Interviewer: What chemical problem does this site pose for a nanobody?

Designer: The target, a DUF3052 domain-containing protein from Janibacter limosus, presents prolines and other nonpolar residues among charged and polar ones. A binder has to cover the greasy parts without stranding polar groups away from water. Every structure here is a prediction, and every gain or loss in binding is computed rather than measured.

Interviewer: The target sequence is: MMGQSSAQGEDLARDAVSKLGFAKEQIVQEYGWDDDADEALRTAIEEVVGDPIEDEEYTGVVDAVILWWRDGDGDLTDALVDTLGTLAEGSSIVLLTPRPGQQDEVDPSEVDEAATTAGLHTSGNVMCSEYWVATRLAARKGVA

The starting nanobody is: EVQLVESGGGLVQAGGSLRLSCVASGINISLDFMAWYRQPPGNERDWVATIFRDLINYADSVKGRFTVSRDNAKNTLYLQMNSLEPEDTATYYCWDLQNSIWGQGTLVTVSS

Backbone model:
């Protein structure tokens, strides 16, 4: 992973940011960060939105949430519900999970089940690095 | 209709070989992140292999015995399984990341 991630990771990060719908002047909040988070992706997001990503203690309304989640991090449904408190109506969560084949991968079916239980639906999936997959989740019938 | 259809499973003796196919319809898989999983009887589904562009990865338990390939003209993903062992007995599924869809699976039974 580490030896190959920088060049392909930057290409994947840029492609992912384009596909995930990040836009200038959005406020983005981050949950579940740890030192395994992909810096190329975080940088690409911040470059597009024009501001640093807010941490979990931010209390204002946000336009998007990113959630880093690995097998072993607890209850995914609860984590998704926790991200909803500051999220603007009609906005989305970007769930970041290790790709298939990583030791801490999250079963794709578990993501679908947790999202449904939290009142969300999946609306797109993209590779964002050699390690991370992004799943875009949105509230049911969100008003734009 | 969008679907993945696995085929090529069957009964084979230990040491034998099989080639599984995953044919996609309604979507083009040539640029997609694709995975093979397997579910042994009575057990959870396990990851087997992935392919994305030129990047191919395998579970340790199958390295050197299984090979993933793709034929873009046929919109088909393959899993060549050699030196099969009874522990490889499972229903094998393909999965497409971008479309988040599974095939219905194909059963492989390896007899000792």
């Amino acid at each position: 992973m580490m030896g190959q991630s920088s060049a392909q990771g930057e290409d994947l990060a840029r492609d992912a940011v384009s596909k995930l719908g990040f836009a200038k002047e959005q406020i983005v909040q981050e949950y579940g960060w740890d030192d395994d988070a992909d810096e190329a992706l975080r940088t690409a997001i911040e470059e597009v939105v024009g501001d640093p990503i807010e941490d979990e203690e931010y209390t204002g309304v946000v336009d998007a949430v990113i959630l880093w989640w690995r097998d072993g991090d607890g209850d995914l449904t609860d984590a998704l519900v926790d991200t909803l408190g500051t999220l603007a109506e009609g906005s989305s969560i970007v769930l970041l999970t290790p790709r298939p084949g990583q030791q801490d991968e999250v079963d794709p079916s578990e993501v679908d089940e947790a999202a449904t239980t939290a009142g969300l639906h999946t609306s797109g999936n993209v590779m964002c690095s050699e390690y991370w997959v992004a799943t875009r989740l949105a509230a049911r019938k969100g008003v734009a | 209709e969008v679907q993945l259809v696995e085929s090529g499973g069957g009964l084979v003796q230990a040491g034998g070989s099989l080639r599984l196919s995953c044919v996609a319809s309604g979507i083009n898989i040539s640029l997609d992140f694709m995975a093979w999983y397997r579910q042994p009887p009575g057990n959870e589904r396990d990851w087997v292999a992935t392919i994305f562009r030129d990047l191919i990865n395998y579970a340790d338990s199958v390295k050197g015995r299984f090979t993933v390939s793709r034929d873009n003209a046929k919109n088909t993903l393959y899993l060549q399984m050699n030196s099969l062992e009874p522990e490889d007995t499972a229903t094998y599924y393909c999965w497409d990341l971008q479309n988040s869809i599974w095939g219905q699976g194909t059963l492989v039974t390896v007899s000792s």

Numbering is sequential along each chain, with no antibody scheme. How does the binder sit initially?

Designer: Its Phe33, Trp47, Thr50 and Trp95 gather around the target's Pro100, while its Trp95 and Trp102 meet the target's Pro108. Phe52 in CDR2 rests against target Leu12 and Met127, and Leu97 in CDR3 lies along a target strand. Each candidate is compared with the parent, the leading design at that point.

Interviewer: Take T50D, in CDR2. How does it fare?

Designer: It comes out about level in the prediction, so the parent stays. The binder's Thr50 rests on the target's Pro100, whereas aspartate forms a salt bridge with the target's Arg99. The new charge pairing may just offset the lost packing and the cost of drawing a carboxylate out of water.

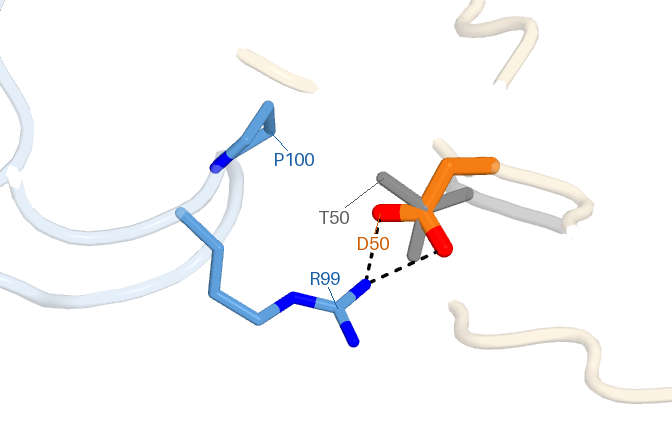
T50D is shown beside target Arg99 and Pro100, with the old side chain gray, the new one orange and target residues blue. Throughout, dashed lines are the polar contacts of just the one model drawn; the text counts only contacts that most of the models share.

Interviewer: What about R53G/N57H/L97I?

Designer: That candidate comes out behind. Binder position 53 gives up a faint contact with target Leu12, while His57 settles against target Arg99. Ile97 keeps the backbone hydrogen bond to target Asn125, but trades leucine's packing against Asn125, Val126, Met127 and Val133 for contact with Pro100. The binder's Thr50 also switches from packing on that proline to hydrogen bonding with its backbone. Losing the strand contacts could be costly, though this combination cannot single out a cause.

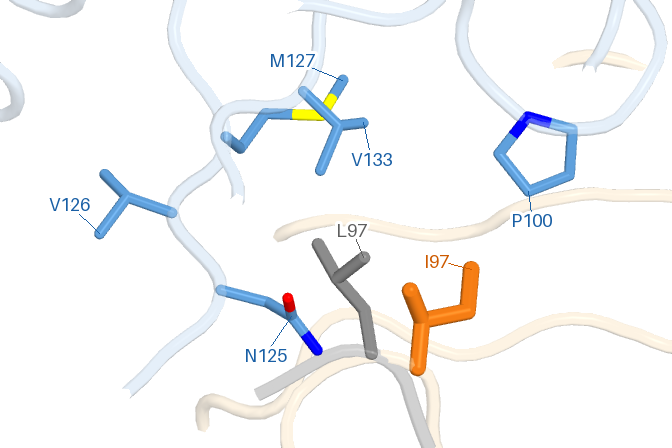
The L97I change is shown with target Pro100, Asn125, Val126, Met127 and Val133.

Interviewer: And F52L, in CDR2?

Designer: The prediction puts it behind the parent. Phe52 covers the target's Leu12 and Met127, but with leucine the binder has no reliable placement, so there are no new contacts to read. I infer that this patch suits a broad aromatic face better than a smaller, branched side chain.

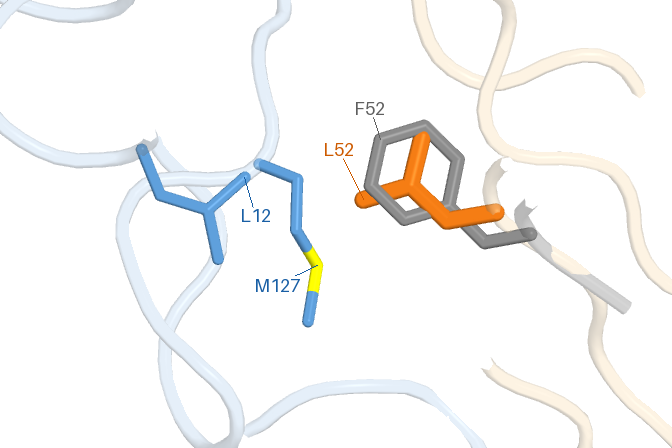
F52L is shown near target Leu12 and Met127.

Interviewer: What does L97I do by itself?

Designer: It comes out behind. Again the backbone bond to target Asn125 survives while the side chain leaves the strand for Pro100. Elsewhere, binder Phe33 reaches target Val133, and binder Tyr37 meets target Pro100 and hydrogen bonds to Glu105, but these additions don't compensate. Isoleucine is as greasy as leucine and branches closer to the backbone, so shape is the likely issue.

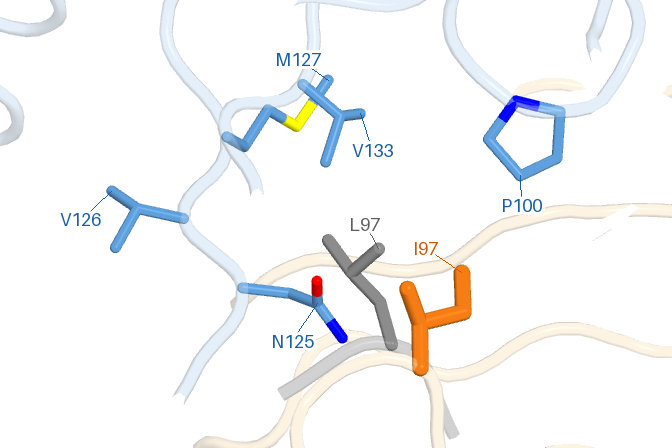
L97I is shown among target Pro100, Asn125, Val126, Met127 and Val133.

Interviewer: How does F52L/S100K compare?

Designer: It falls far behind in the prediction. In the parent, Phe52 covers target Leu12 and Met127, and Ser100 in CDR3 only grazes target Asp112 and Asn125. The candidate's placement is too uncertain to describe. Since the drop exceeds that of F52L alone, lysine seems to add a penalty in this setting. An acidic neighbor evidently doesn't guarantee that a long, positive side chain will fit.

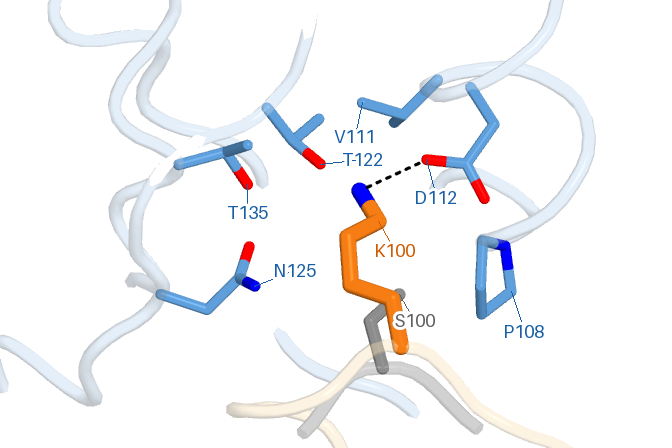
S100K is shown with nearby target residues including Pro108, Asp112, Thr122 and Asn125.

Interviewer: What happens with F52S/R53E/W95I?

Designer: This comes out far behind, and the parent is retained. The changes remove the ring over target Leu12 and Met127, reverse a charge beside Leu12, and take away the tryptophan spanning target Pro100 and Pro108. No dependable binding arrangement emerges. Losing so much aromatic surface is a plausible cause, but the individual effects are unresolved.

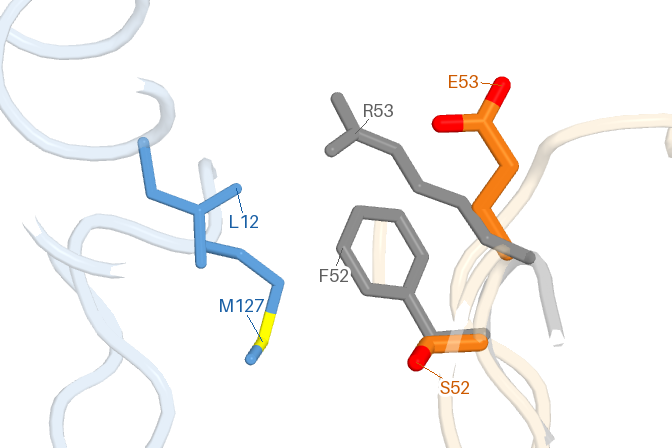
F52S and R53E are shown near target Leu12 and Met127, with the candidate laid onto the parent's pose.

Interviewer: And F52W/Q98P?

Designer: That pair comes out ahead in the prediction and becomes the parent. Trp52 keeps the contacts with target Leu12 and Met127 and extends to Glu130. In CDR3, Pro98 only brushes target Asn125, as glutamine does. The larger ring may cover the patch more fully, and proline may stiffen the loop, but neither change can take the credit alone.

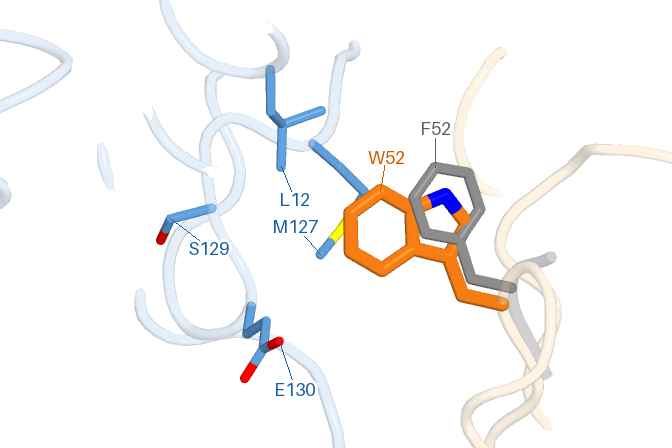
F52W is shown with target Leu12, Met127, Ser129 and Glu130.

Interviewer: From that parent, what does P98D do?

Designer: It lands behind, so Pro98 stays. Both residues make only glancing contact with the target's Asn125, so the contacts don't explain the result. One possibility is that an unpaired negative charge is unwelcome here.

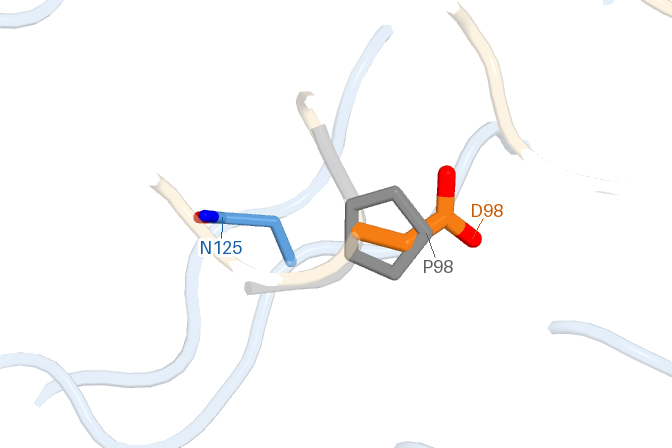
P98D is shown beside target Asn125.

Interviewer: What about L31N/W95Y/S100N?

Designer: The candidate comes out ahead, and all three changes carry forward. Position 31, in CDR1, makes no lasting target contact either way. In CDR3, Tyr95 gives up tryptophan's contact with target Pro100, keeps Pro108 and adds a hydrogen bond to Asn125. Asn100 hydrogen bonds to target Asp112, which serine only skims.

The framework joins in too. Binder Tyr37 hydrogen bonds to target Glu105, and binder Arg45 forms a salt bridge with target Asp107 and a hydrogen bond with Ser109. Binder Leu97 loses touch with target Val126. The added polar pairings plausibly explain the gain, which belongs to the set as a whole.

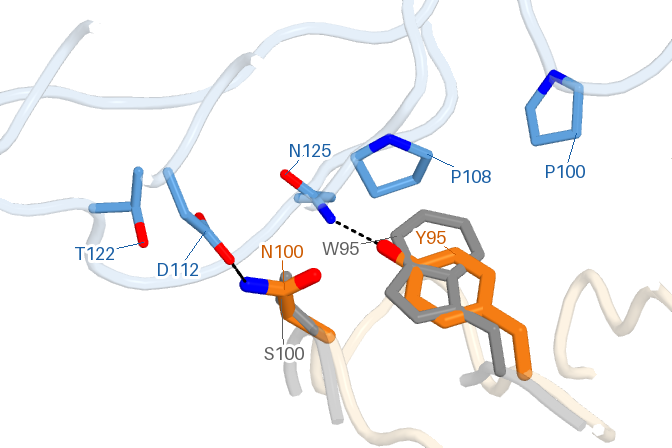
W95Y and S100N are shown with target Pro100, Pro108, Asp112, Thr122 and Asn125.

Interviewer: How does L55E, in CDR2, turn out?

Designer: It moves ahead in the prediction and is the new parent. Leu55 lies against the target's Glu130, an indifferent match for a hydrocarbon. Glu55 instead forms a salt bridge with the target's Arg99. The binder loses Trp52's contact with Glu130 and Asn57's hydrogen bond to Arg99, so the charge pairing appears to be worth more than what it displaces.

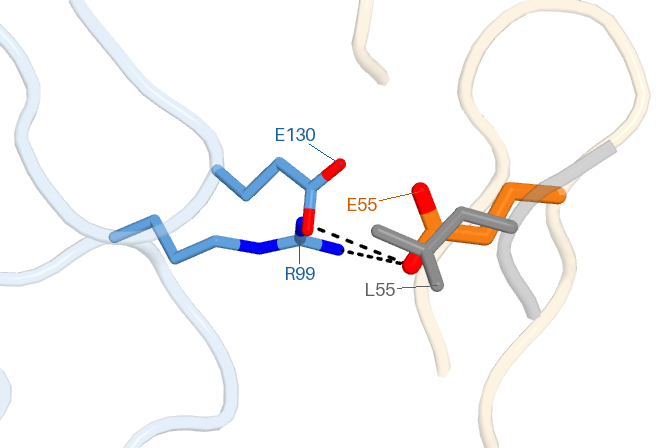
L55E is shown with target Arg99 and Glu130.

Interviewer: And W52F/P98N/N100Q?

Designer: The prediction places it far behind. Phe52 still covers target Leu12 and Met127, but CDR3's contacts shift. In the current parent, Pro98 makes a backbone-to-backbone hydrogen bond with target Asn125, whereas Asn98 hardly reaches that residue. The longer Gln100 abandons target Asp112, hydrogen bonding to Thr122 and leaning on Thr122 and Asn125. Binder Tyr95 also loses its bond to Asn125. Disruption of this polar network is a reasonable explanation, though no single change is isolated.

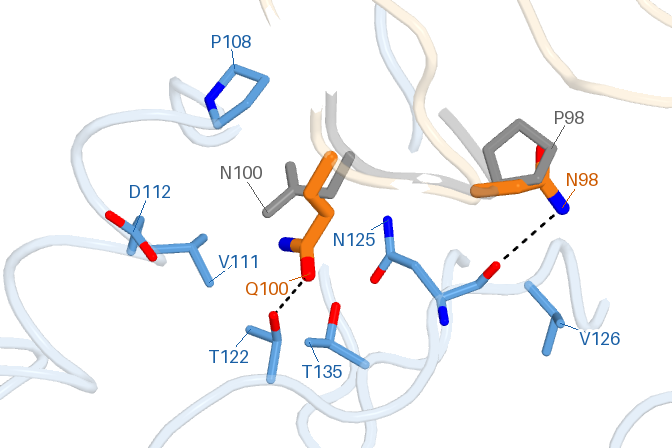
N100Q and P98N are shown with target residues including Asp112, Thr122, Asn125 and Val126.

Interviewer: What comes of F33I/T50M/Y95N?

Designer: It comes out far behind, without a trustworthy model of the complex. In the parent, Phe33 in CDR1 spans target Arg99, Pro100 and Met127, Thr50 touches Pro100, and Tyr95 links Pro108 and Asn125. Removing both rings while lengthening residue 50 probably spoils the fit around the target's prolines.

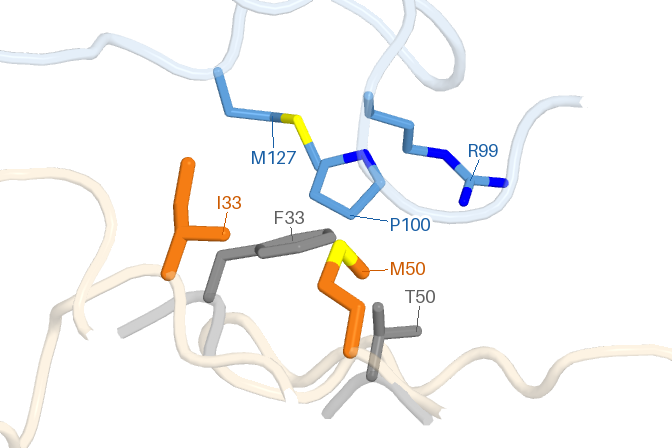
F33I and T50M are shown near target Arg99, Pro100 and Met127.

Interviewer: How about S30E/P98Q?

Designer: The prediction is essentially a tie, and the parent stays. Binder position 30 has no persistent target contact as serine or glutamate. Gln98 loses the backbone bond to target Asn125 and only lightly touches Asn125 and Met127. So proline and that bond seem dispensable, unless Glu30 compensates in a way the contacts don't show.

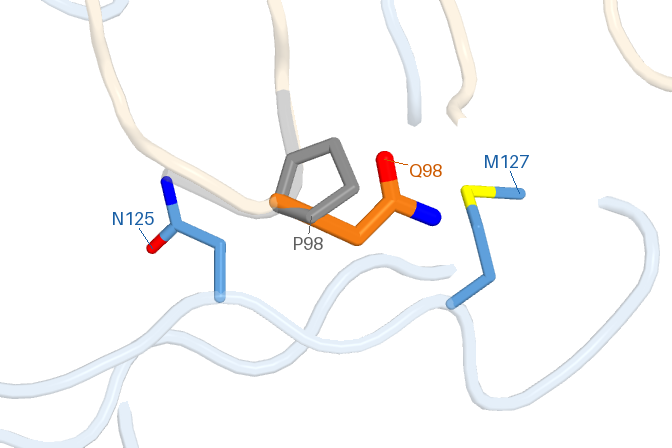
P98Q is shown with target Asn125 and Met127.

Interviewer: What does Y95M do?

Designer: It comes out behind the parent. Methionine still meets the target's Pro108, but loses tyrosine's hydrogen bond to Asn125, and binder Leu97 slips off target Met127. This suggests that nonpolar contact is only part of tyrosine's job: its rigid ring also holds a hydroxyl where the target can use it.

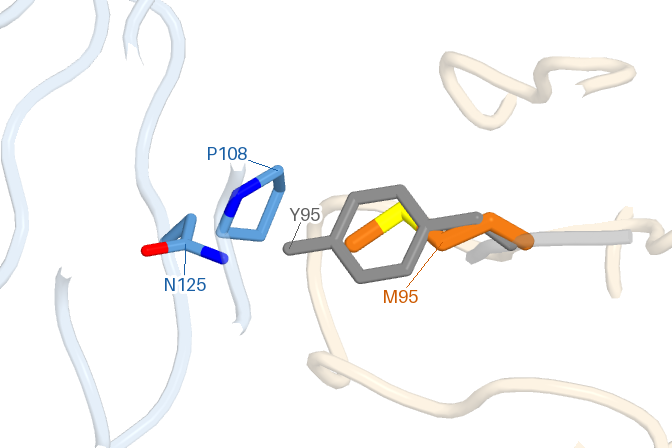
Y95M is shown with target Pro108 and Asn125.

Interviewer: And T50E/E55M/L97V?

Designer: That candidate trails far behind in the prediction. It puts a charge where Thr50 meets target Pro100, removes the charge that pairs with target Arg99, and shortens the leucine touching target Pro100, Asn125, Met127 and Val133. Its placement is unresolved. The separate results at 55 and 97 make those changes plausible contributors, but their shares are unknown.

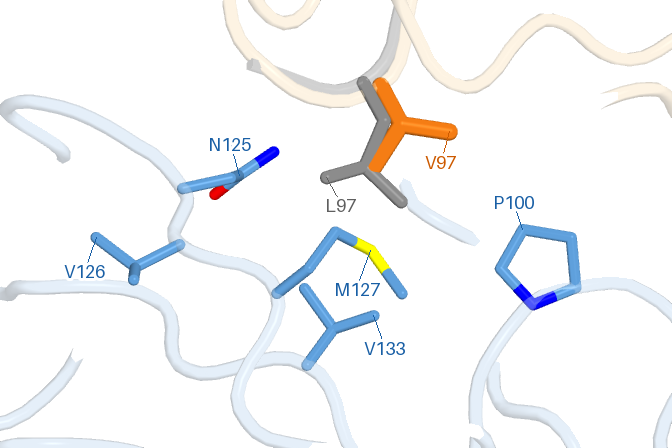
L97V is shown with target Pro100, Asn125, Val126, Met127 and Val133.

Interviewer: Which design leads overall?

Designer: The one carrying L31N/F52W/L55E/W95Y/Q98P/S100N. It comes out far ahead of the start in predicted binding, with a confidently modelled interface.

Its sequence is: EVQLVESGGGLVQAGGSLRLSCVASGINISNDFMAWYRQPPGNERDWVATIWRDEINYADSVKGRFTVSRDNAKNTLYLQMNSLEPEDTATYYCYDLPNNIWGQGTLVTVSS

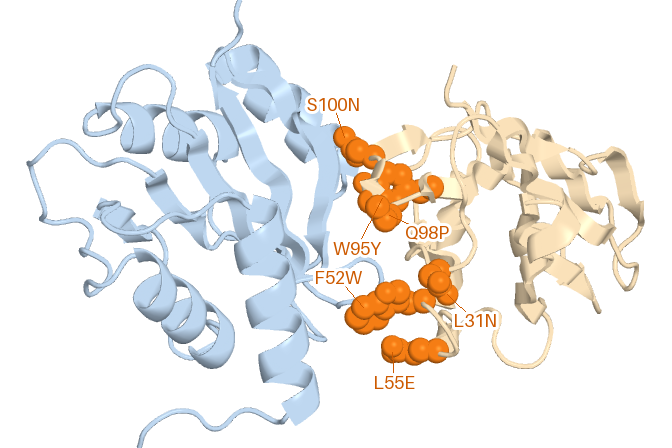
The final complex is shown with the target pale blue, the binder pale orange and side chains that differ from the start as orange spheres.

Interviewer: So what does this target want from a binder?

Designer: The predictions favor aromatic cover for its nonpolar patches. The binder's Phe33 and Trp47, with the small Thr50, surround target Pro100. Binder Trp52 covers Leu12 and Met127, while binder Tyr95 and Trp102 meet Pro108. At binder position 97, they favor leucine, whose shape fits against the target strand.

Around that core, they favor well-placed polar partners: Glu55 for the target's Arg99, Tyr95's hydroxyl for its Asn125, and Asn100 for its Asp112. The framework's Tyr37 and Arg45 engage the target's Glu105, Asp107 and Ser109. Binder position 98 appears to accept proline or glutamine.

They argue against replacing the rings at 52 and 95 with smaller nonaromatic side chains, against branching near the backbone at 97, and against aspartate at 98. Longer side chains at 100 are also suspect, though that evidence comes only from combined changes.